Sequential Variants of a Nanobody Against a Methyltransferase Type 11 Domain-Containing Protein

The target was the methyltransferase type 11 domain-containing protein from Candidatus Acetothermia bacterium, and the binder was a nanobody. Both chains are numbered sequentially.

Target sequence: MSYYGRASARLYSLLIDPLLRKLRERITSLCIAEGVTAALDIACATGAQCRSLHSAGIRSTGIDLAPEMIAAARRISPPEIEYLIGSALELPFPDGTFPGAILSLCLHEHPFIEQDRMVAEAVRVTRPGGAVIVAEYSPPRRPRPEWWLINAIERVAGKEHFRNFRKFVRAGGIVRFEPLLPSIGRRVPIFGGGVTILVARVPKRAA

Starting nanobody, the first reference: DVQLVESGGGLVQPGGSLRLSCAASESNFSRYYMAWYRQGPGEQRELVAVISSDGVTFYADSVKGRFTISRDNAKNMVYLLMSNLRPEDTAVYYCNRPNRGPWGQGTQVTVSS

Backbone model:
């Protein structure tokens, strides 16, 4: 995470964190609705999504490539939450390990081929009948104030972040992942449609 | 341990309204997600509505637009306002933290056709 000045950090906490909290809580509520009793949060950073799941009685596991993020997550999380250092490109879990898997606002930072692998890995580690939840940017048909705030946030994050964001949005945003996911049961817009949450079900094994 | 007492059920005609209440005895109530579930005759228990500690709500598709979940953290109360009730809403309604047992006694809602 890059350093920003004091004004940038305060602006972040006032504007960005409430939006991210709403997203995390919506994802948690969708996990509850899908009957997810345990979930993997992929690219979990400091574990905020895992803590939200925990407060809803969902056993959570977080994985992130950055050791410093995992160290912070362990320090500030209840001990029941399991954290691992590892790559989303090759998750260190057998097929079908989790009732649910989550990819939230992490795919747009990767090259398209890595995005595809991350989605495939999320599906692979989710049990038959389980849920894969993907939240990503979705360019709205009619831009609303939330969309311009998202654009401003990404621009402030740096040139490389904004370039990746623009490429992701031009490619159709979250829509690009729909063919890679199994049966999509829900498409949930949030922030005026600037982010969409897809809930996909992994097919049950044939009888 | 935590006790959850549901109330407010009863017999109502189709199109009617009821307000269910859930009283929790736990002092940390405001930190938890709370949910309403229901179980119809011969059916499995299903989620109806969820409310986060911050008041963010989620509803099952079958009740969206007709039911409203709310909470009063000062009183350790969760509510379910049910409007435009249908015969298929007939069930025992339970409140709980998601993915937790044990369950309370529930409150019966019967919508006569």
């Amino acid at each position: 995470m890059s350093y920003y000045g004091r004004a940038s950090a305060r602006l972040y906490s006032l504007l960005i964190d409430p939006l991210l909290r709403k997203l995390r809580e919506r994802i948690t509520s969708l996990c509850i609705a899908e009957g997810v009793t345990a979930a993997l949060d992929i690219a979990c950073a400091t574990g905020a999504q895992c803590r939200s799941l925990h407060s809803a009685g969902i056993r959570s596991t977080g994985i992130d490539l950055a050791p410093e993020m995992i160290a912070a997550a362990r320090r500030i999380s209840p001990p029941e939450i399991e954290y691992l250092i590892g790559s989303a490109l090759e998750l260190p879990f057998p097929d079908g390990t989790f009732p649910g898997a989550i990819l939230s606002l992490c795919l747009h930072e990767h090259p398209f081929i890595e995005q595809d692998r991350m989605v495939a890995e999320a599906v692979r580690v989710t049990r038959p009948g389980g849920a894969v939840i993907v939240a990503e940017y979705s360019p709205p048909r009619r831009p609303r104030p939330e969309w311009w705030l998202i654009n401003a946030i990404e621009r402030v994050a740096g040139k490389e972040h904004f370039r990746n964001f623009r490429k992701f949005v031009r490619a159709g945003g979250i829509v690009r992942f729909e063919p890679l996911l199994p049966s999509i049961g829900r498409r949930v817009p949030i922030f005026g449609g600037g982010v969409t949450i897809l809930v996909a079900r992994v097919p049950k094994r044939a009888a | 341990d935590v006790q959850l007492v549901e109330s407010g059920g009863g017999l109502v005609q189709p199109g009617g309204s009821l307000r269910l209440s859930c009283a929790a005895s736990e002092s940390n109530f405001s930190r938890y997600y709370m949910a309403w579930y229901r179980q119809g005759p011969g059916e499995q228990r299903e989620l109806v509505a969820v409310i986060s500690s911050d008041g963010v709500t989620f509803y099952a598709d079958s009740v969206k637009g007709r039911f409203t979940i709310s909470r009063d953290n000062a009183k350790n109360m969760v509510y379910l306002l049910m409007s435009n009730l249908r015969p298929e809403d007939t069930a025992v309604y339970y409140c709980n933290r998601p993915n937790r047992g044990p369950w309370g006694q529930g409150t019966q809602v019967t919508v006569s056709s």

Every effect reported here rests on how a structure prediction model scored the interface; structures and outcomes alike were computed, and none was measured.

1. After V50A, the affinity for the target was predicted to be lower, so the reference kept V50. This CDR2 residue had packed on the target's I32. The variant's pose was too uncertain for the contacts of A50 to be read. Alanine is also hydrophobic but smaller, and the likeliest reason for the loss is that it filled less of the space beside I32.

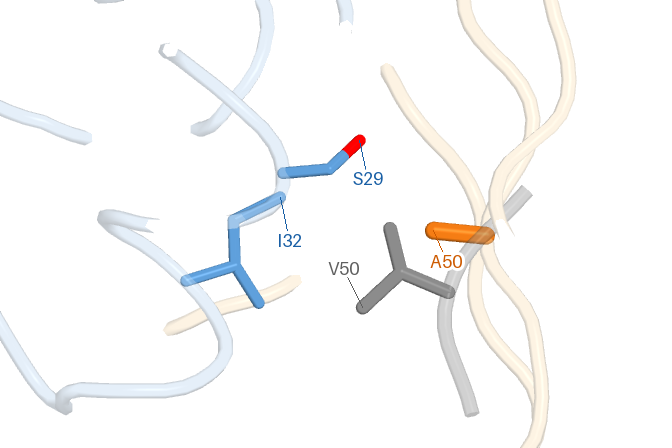
Close-up of V50A with the target's S29 and I32; the old side chain is gray, the new one orange and the target's residues blue. The close-ups each come from a single predicted structure, whose polar contacts are dashed; the discussion ignores those that don't recur across predictions.

2. After F58G, the binder was predicted to show a large loss in affinity relative to the reference, which therefore retained F58. In the reference this CDR2 side chain lay against the target's S29, L30 and A33. The mutation removed the whole aromatic ring, and the model no longer settled on a reliable pose. The loss of that hydrophobic surface probably accounted for the result.

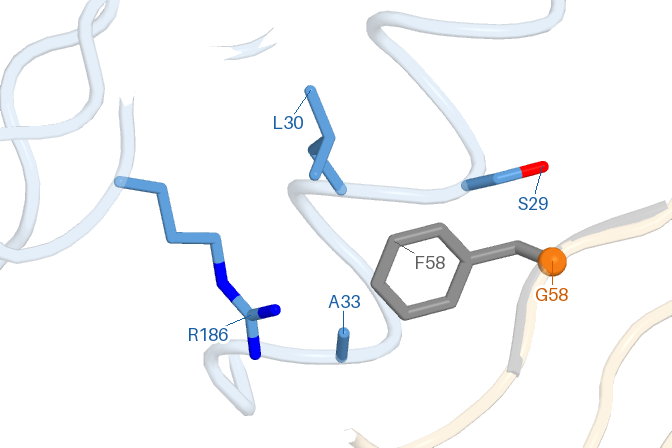
Close-up of F58G, the variant laid onto the earlier design's pose, with the target's S29, L30, A33 and R186.

3. The S52V variant's affinity for the target was estimated to be far lower than that of the reference, and the mutation was dropped. The binder's S52, in CDR2, had made a hydrogen bond to the target's E25 and packed against it. Valine is similar in size but has no polar group with which to replace that bond, which may explain the loss. The variant's own contacts could not be read with confidence.

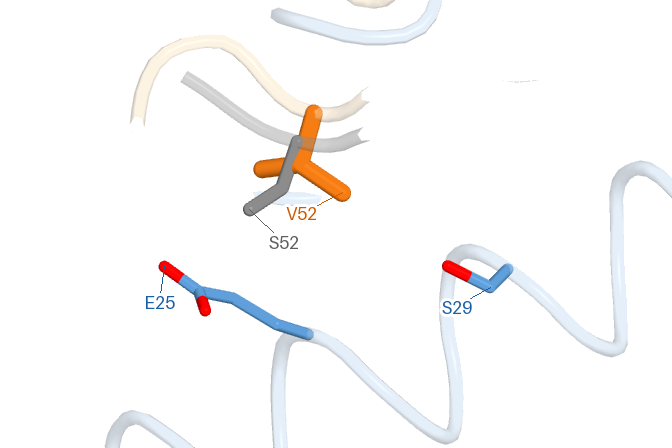
Close-up of S52V with the target's E25 and S29.

4. After S52K, the affinity for the target was predicted to be far lower, and the binder's S52 again stayed in the reference. The mutation replaced a small hydroxyl side chain, bonded to the target's E25, with a long, positively charged one. Opposite charges might have been expected to help here, yet no dependable pose emerged. Lysine's greater size may have been the obstacle, although the contacts cannot confirm it.

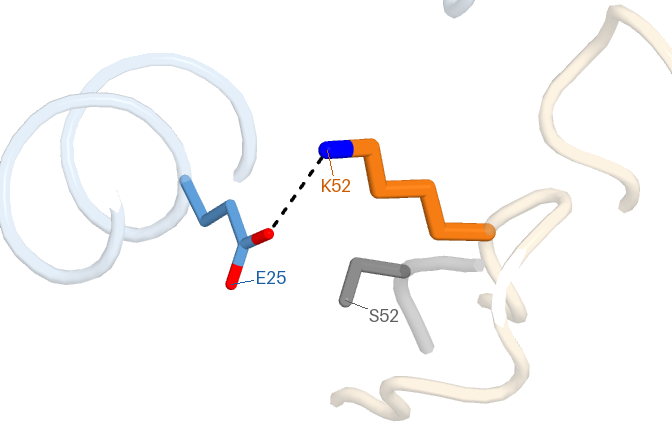
Close-up of S52K with the target's E25.

5. After V56K, the binder was predicted to show a large loss in affinity relative to the reference, so V56 was kept. V56, also in CDR2, had packed on the target's E25. Lysine could in principle have paired with that negative charge, but the predicted placement of the variant was unreliable. The contacts therefore do not explain the loss; the bulk of the longer side chain is one possibility.

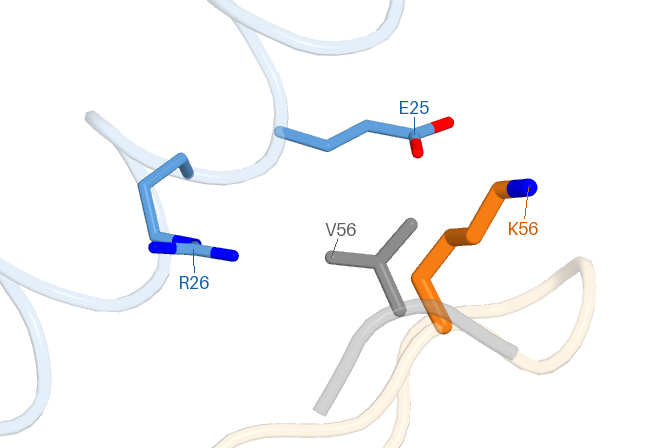
Close-up of V56K with the target's E25 and R26.

6. The Y32W variant's affinity for the target was estimated to be higher than that of the reference, and W32 was carried forward. In CDR1, Y32 had made only marginal contact with the target's S55, whereas W32 packed firmly against it. The neighbouring R31 of the binder also gained a hydrogen bond from its backbone to S55. The larger aromatic surface of tryptophan probably contributed to the gain.

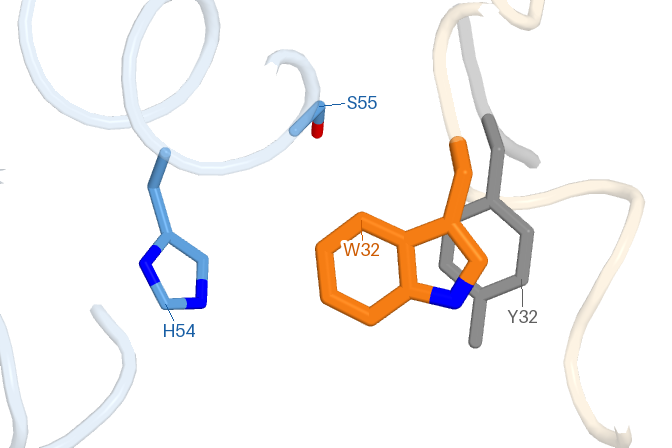
Close-up of Y32W with the target's H54 and S55.

7. After Y33S, the affinity for the target was predicted to be far lower, and the reference, now with W32, kept Y33. This CDR1 tyrosine packed on the target's T28, I32, S55 and A56, formed a hydrogen bond to its S52 and shared a backbone-to-backbone hydrogen bond with S55. No trustworthy pose was obtained for S33. Serine keeps a hydroxyl but lacks the aromatic ring, so lost packing is the probable cause.

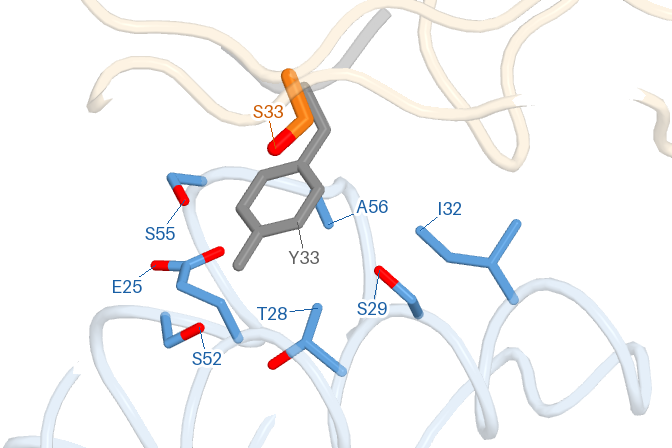
Close-up of Y33S with the target's E25, T28, S29, I32, S52, S55 and A56.

8. After R31Y, the binder was predicted to show a gain in affinity over the reference, and Y31 joined W32 in the new one. R31, in CDR1, had contributed a backbone hydrogen bond to the target's S55. Y31 instead formed a hydrogen bond to H54 and packed on both H54 and S55, while the binder's W32 now packed on H54 as well. An aromatic side chain with a hydroxyl appeared to suit this partly polar surface better than arginine.

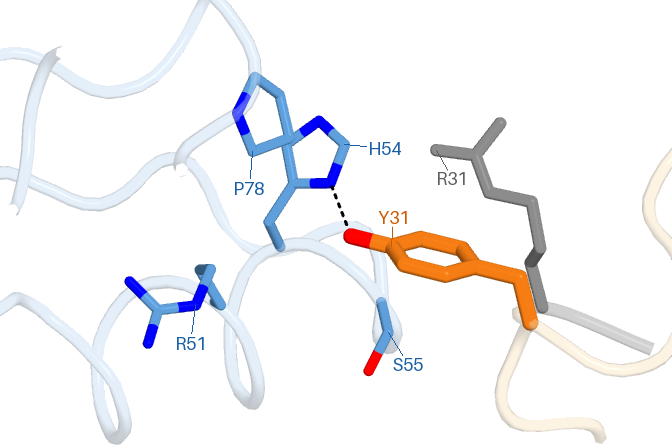
Close-up of R31Y with the target's R51, H54, S55 and P78.

9. The N99D variant's affinity for the target was estimated to be far lower than that of the reference, which kept N99. This CDR3 residue had packed on the target's G57; D99 only grazed A56 and G57, and the binder's W32 lost its packing on H54. The two side chains are nearly the same size, so the added negative charge is the more likely cause.

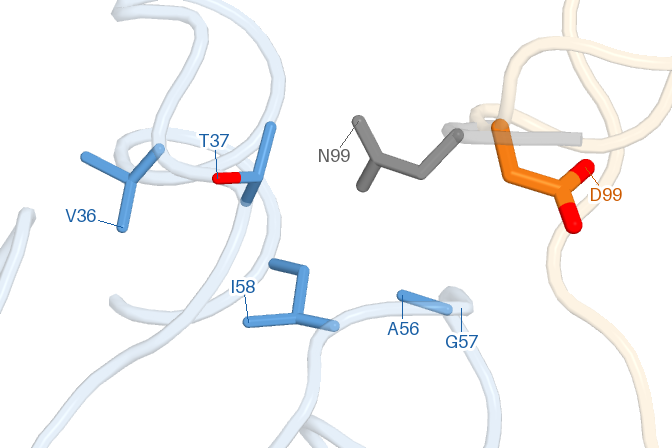
Close-up of N99D with the target's V36, T37, A56, G57 and I58.

10. After Y33M, the affinity for the target was predicted to be lower, and Y33 remained in place. M33 preserved the packing on the target's T28, S55 and A56 and the backbone-to-backbone bond with S55. It added packing on E25, and the binder's D54 now packed on R21. It lost, however, the contact with I32 and the hydrogen bond to the target's S52. Methionine has no hydroxyl to form that bond, which may explain the loss.

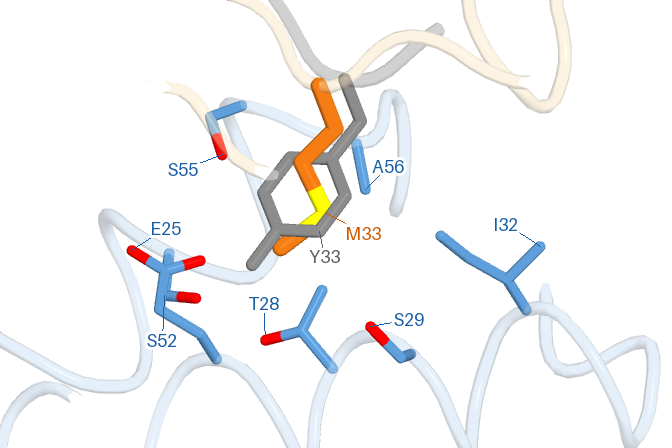
Close-up of Y33M with the target's E25, T28, S29, I32, S52, S55 and A56.

11. After Y33R, the binder was predicted to show a large loss in affinity relative to the reference, and the mutation was not retained. Arginine can form hydrogen bonds, but it replaced the aromatic ring that had packed on the target's T28, I32, S55 and A56 with a charged, flexible chain. Its position was not predicted reliably. Charge beside the hydrophobic I32 and A56 was probably unfavourable.

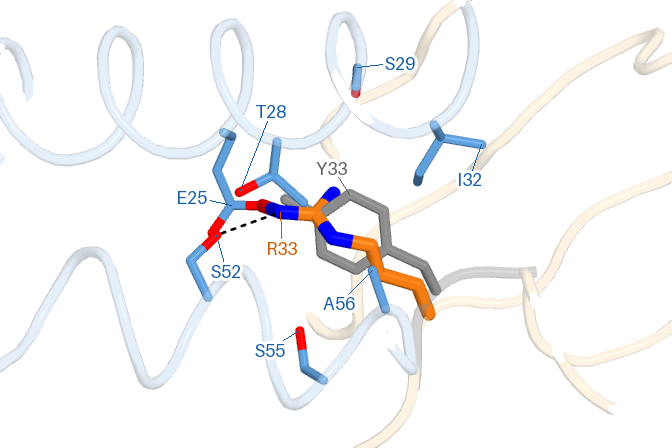
Close-up of Y33R with the target's E25, T28, S29, I32, S52, S55 and A56.

12. The Y33L variant's affinity for the target was estimated to be far lower than that of the reference, so Y33 stayed. Leucine is hydrophobic, but it has neither the ring of tyrosine nor the hydroxyl that had bonded to the target's S52. The pose was again too doubtful to show which contacts survived. The missing combination of aromatic bulk and polarity may have been responsible.

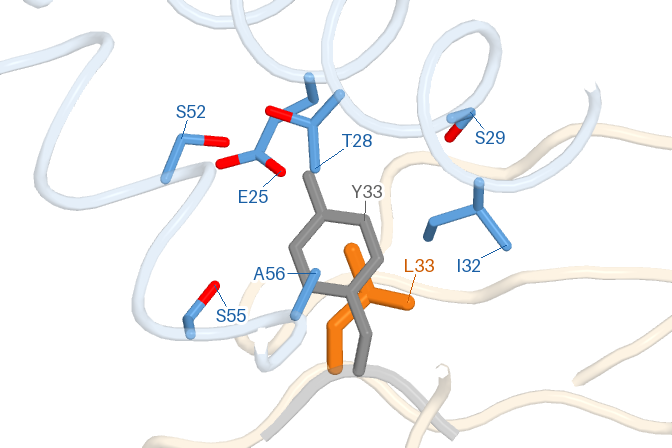
Close-up of Y33L with the target's E25, T28, S29, I32, S52, S55 and A56.

13. After V56G, the affinity for the target was predicted to be higher, and G56 entered the reference beside Y31 and W32. The CDR2 contact with the target's E25 shrank from packing to a slight touch, while the binder's F58 gained packing on R26. Removing the side chain may have given the neighbouring parts of the loop room to settle more closely.

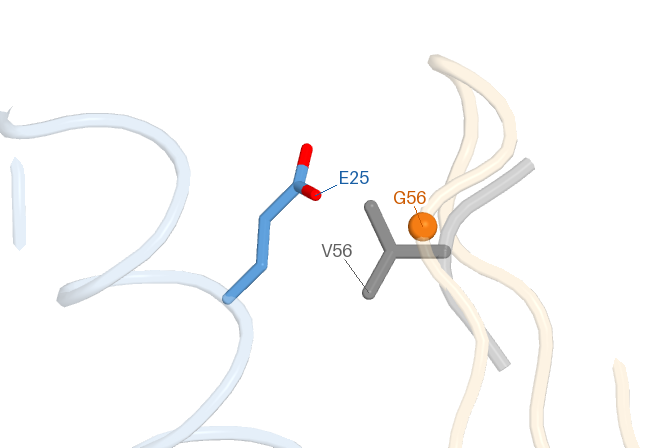
Close-up of V56G with the target's E25.

14. After G56K, the binder was predicted to show a large loss in affinity relative to the reference, which kept G56. K56 did pack on the target's E25, but the binder's S52 lost both its hydrogen bond to E25 and its packing there. The bulky lysine probably took the place of S52 at this residue, and its opposite charge did not make up for the exchange.

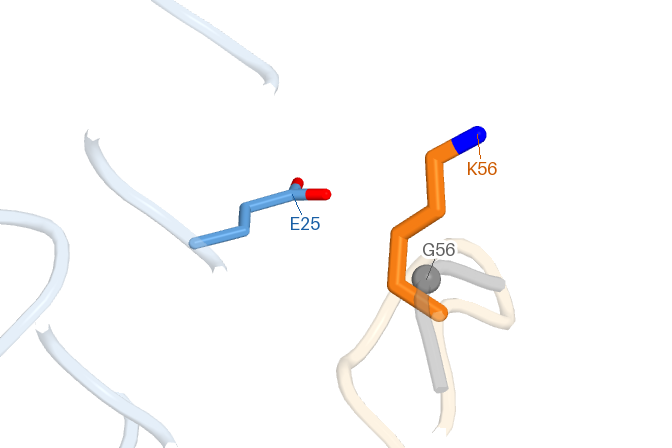
Close-up of G56K with the target's E25.

15. The F58Y variant's affinity for the target was estimated to be close to that of the reference, which was left unchanged. Y58 still packed on the target's S29, L30 and A33. It lost the contact with R26 but gained a hydrogen bond to R186. The aromatic ring was preserved, and the new polar contact seems roughly to have offset the lost one.

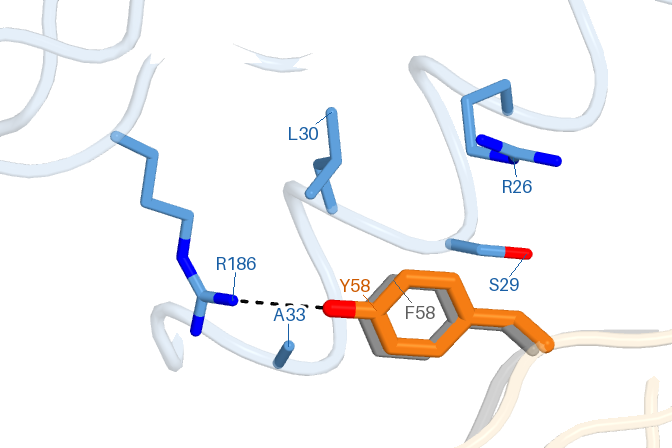
Close-up of F58Y with the target's R26, S29, L30, A33 and R186.

16. After N99L, the affinity for the target was predicted to be about the same, and N99 stayed in the reference. N99 now made only light contact with the target's V36, T37, A56, G57 and I58, whereas L99 packed on I32, G35 and I58. This hydrophobic contact might have been expected to help, and the contacts do not show why it brought no gain.

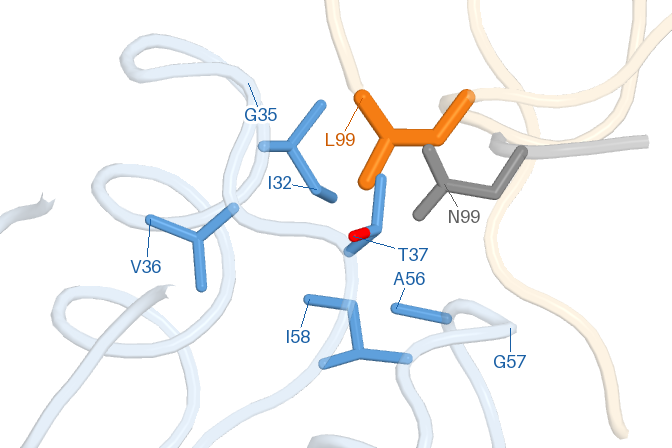
Close-up of N99L with the target's I32, G35, V36, T37, A56, G57 and I58.

17. After D54T, the binder was predicted to show parity in affinity with the reference, which kept D54. This CDR2 aspartate formed a salt bridge with the target's R21 but also lay near the like charge of E25. T54 gave up the salt bridge and made a hydrogen bond to E25, while the binder's N99 gained packing on T37. The loss of an attraction was probably balanced by relief from a repulsion.

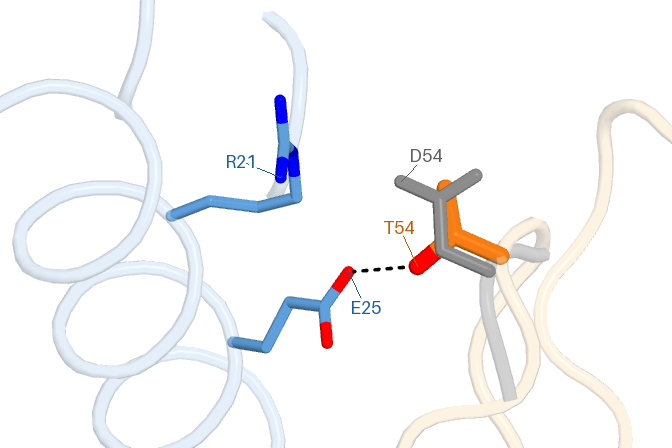
Close-up of D54T with the target's R21 and E25.

The best design overall was therefore the starting nanobody with R31Y + Y32W + V56G, and its affinity was predicted to be far higher than that of the start.

Final sequence: DVQLVESGGGLVQPGGSLRLSCAASESNFSYWYMAWYRQGPGEQRELVAVISSDGGTFYADSVKGRFTISRDNAKNMVYLLMSNLRPEDTAVYYCNRPNRGPWGQGTQVTVSS

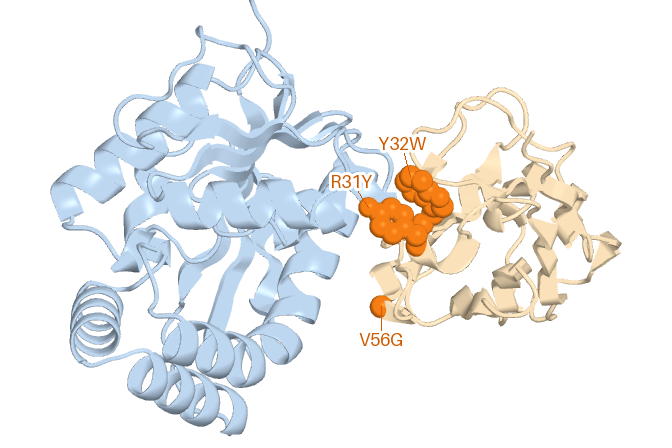
The whole final complex, with the target pale blue, the binder pale orange and the side chains that differ from the start shown as orange spheres.

Taken together, the predictions favor a binder that meets this target with aromatic side chains from CDR1 and a compact CDR2. At position 33, tyrosine was preferred to serine, methionine, arginine and leucine, which suggests a need for both a ring and a hydroxyl near the target's I32 and S52. Tryptophan at 32 and tyrosine at 31 were favored beside H54 and S55. Position 58 called for an aromatic residue against S29, L30 and A33, with phenylalanine and tyrosine about equal. Position 50 favored valine over the smaller alanine beside I32.

Near the target's E25, the predictions favored a small hydroxyl side chain at position 52 and no side chain at 56. Lysine was strongly disfavored at both, despite its opposite charge. Position 54 tolerated either aspartate or threonine. At position 99, asparagine and leucine were equivalent, but aspartate was best avoided. These lessons cover only the substitutions tried, and whether any of these designs binds is unknown.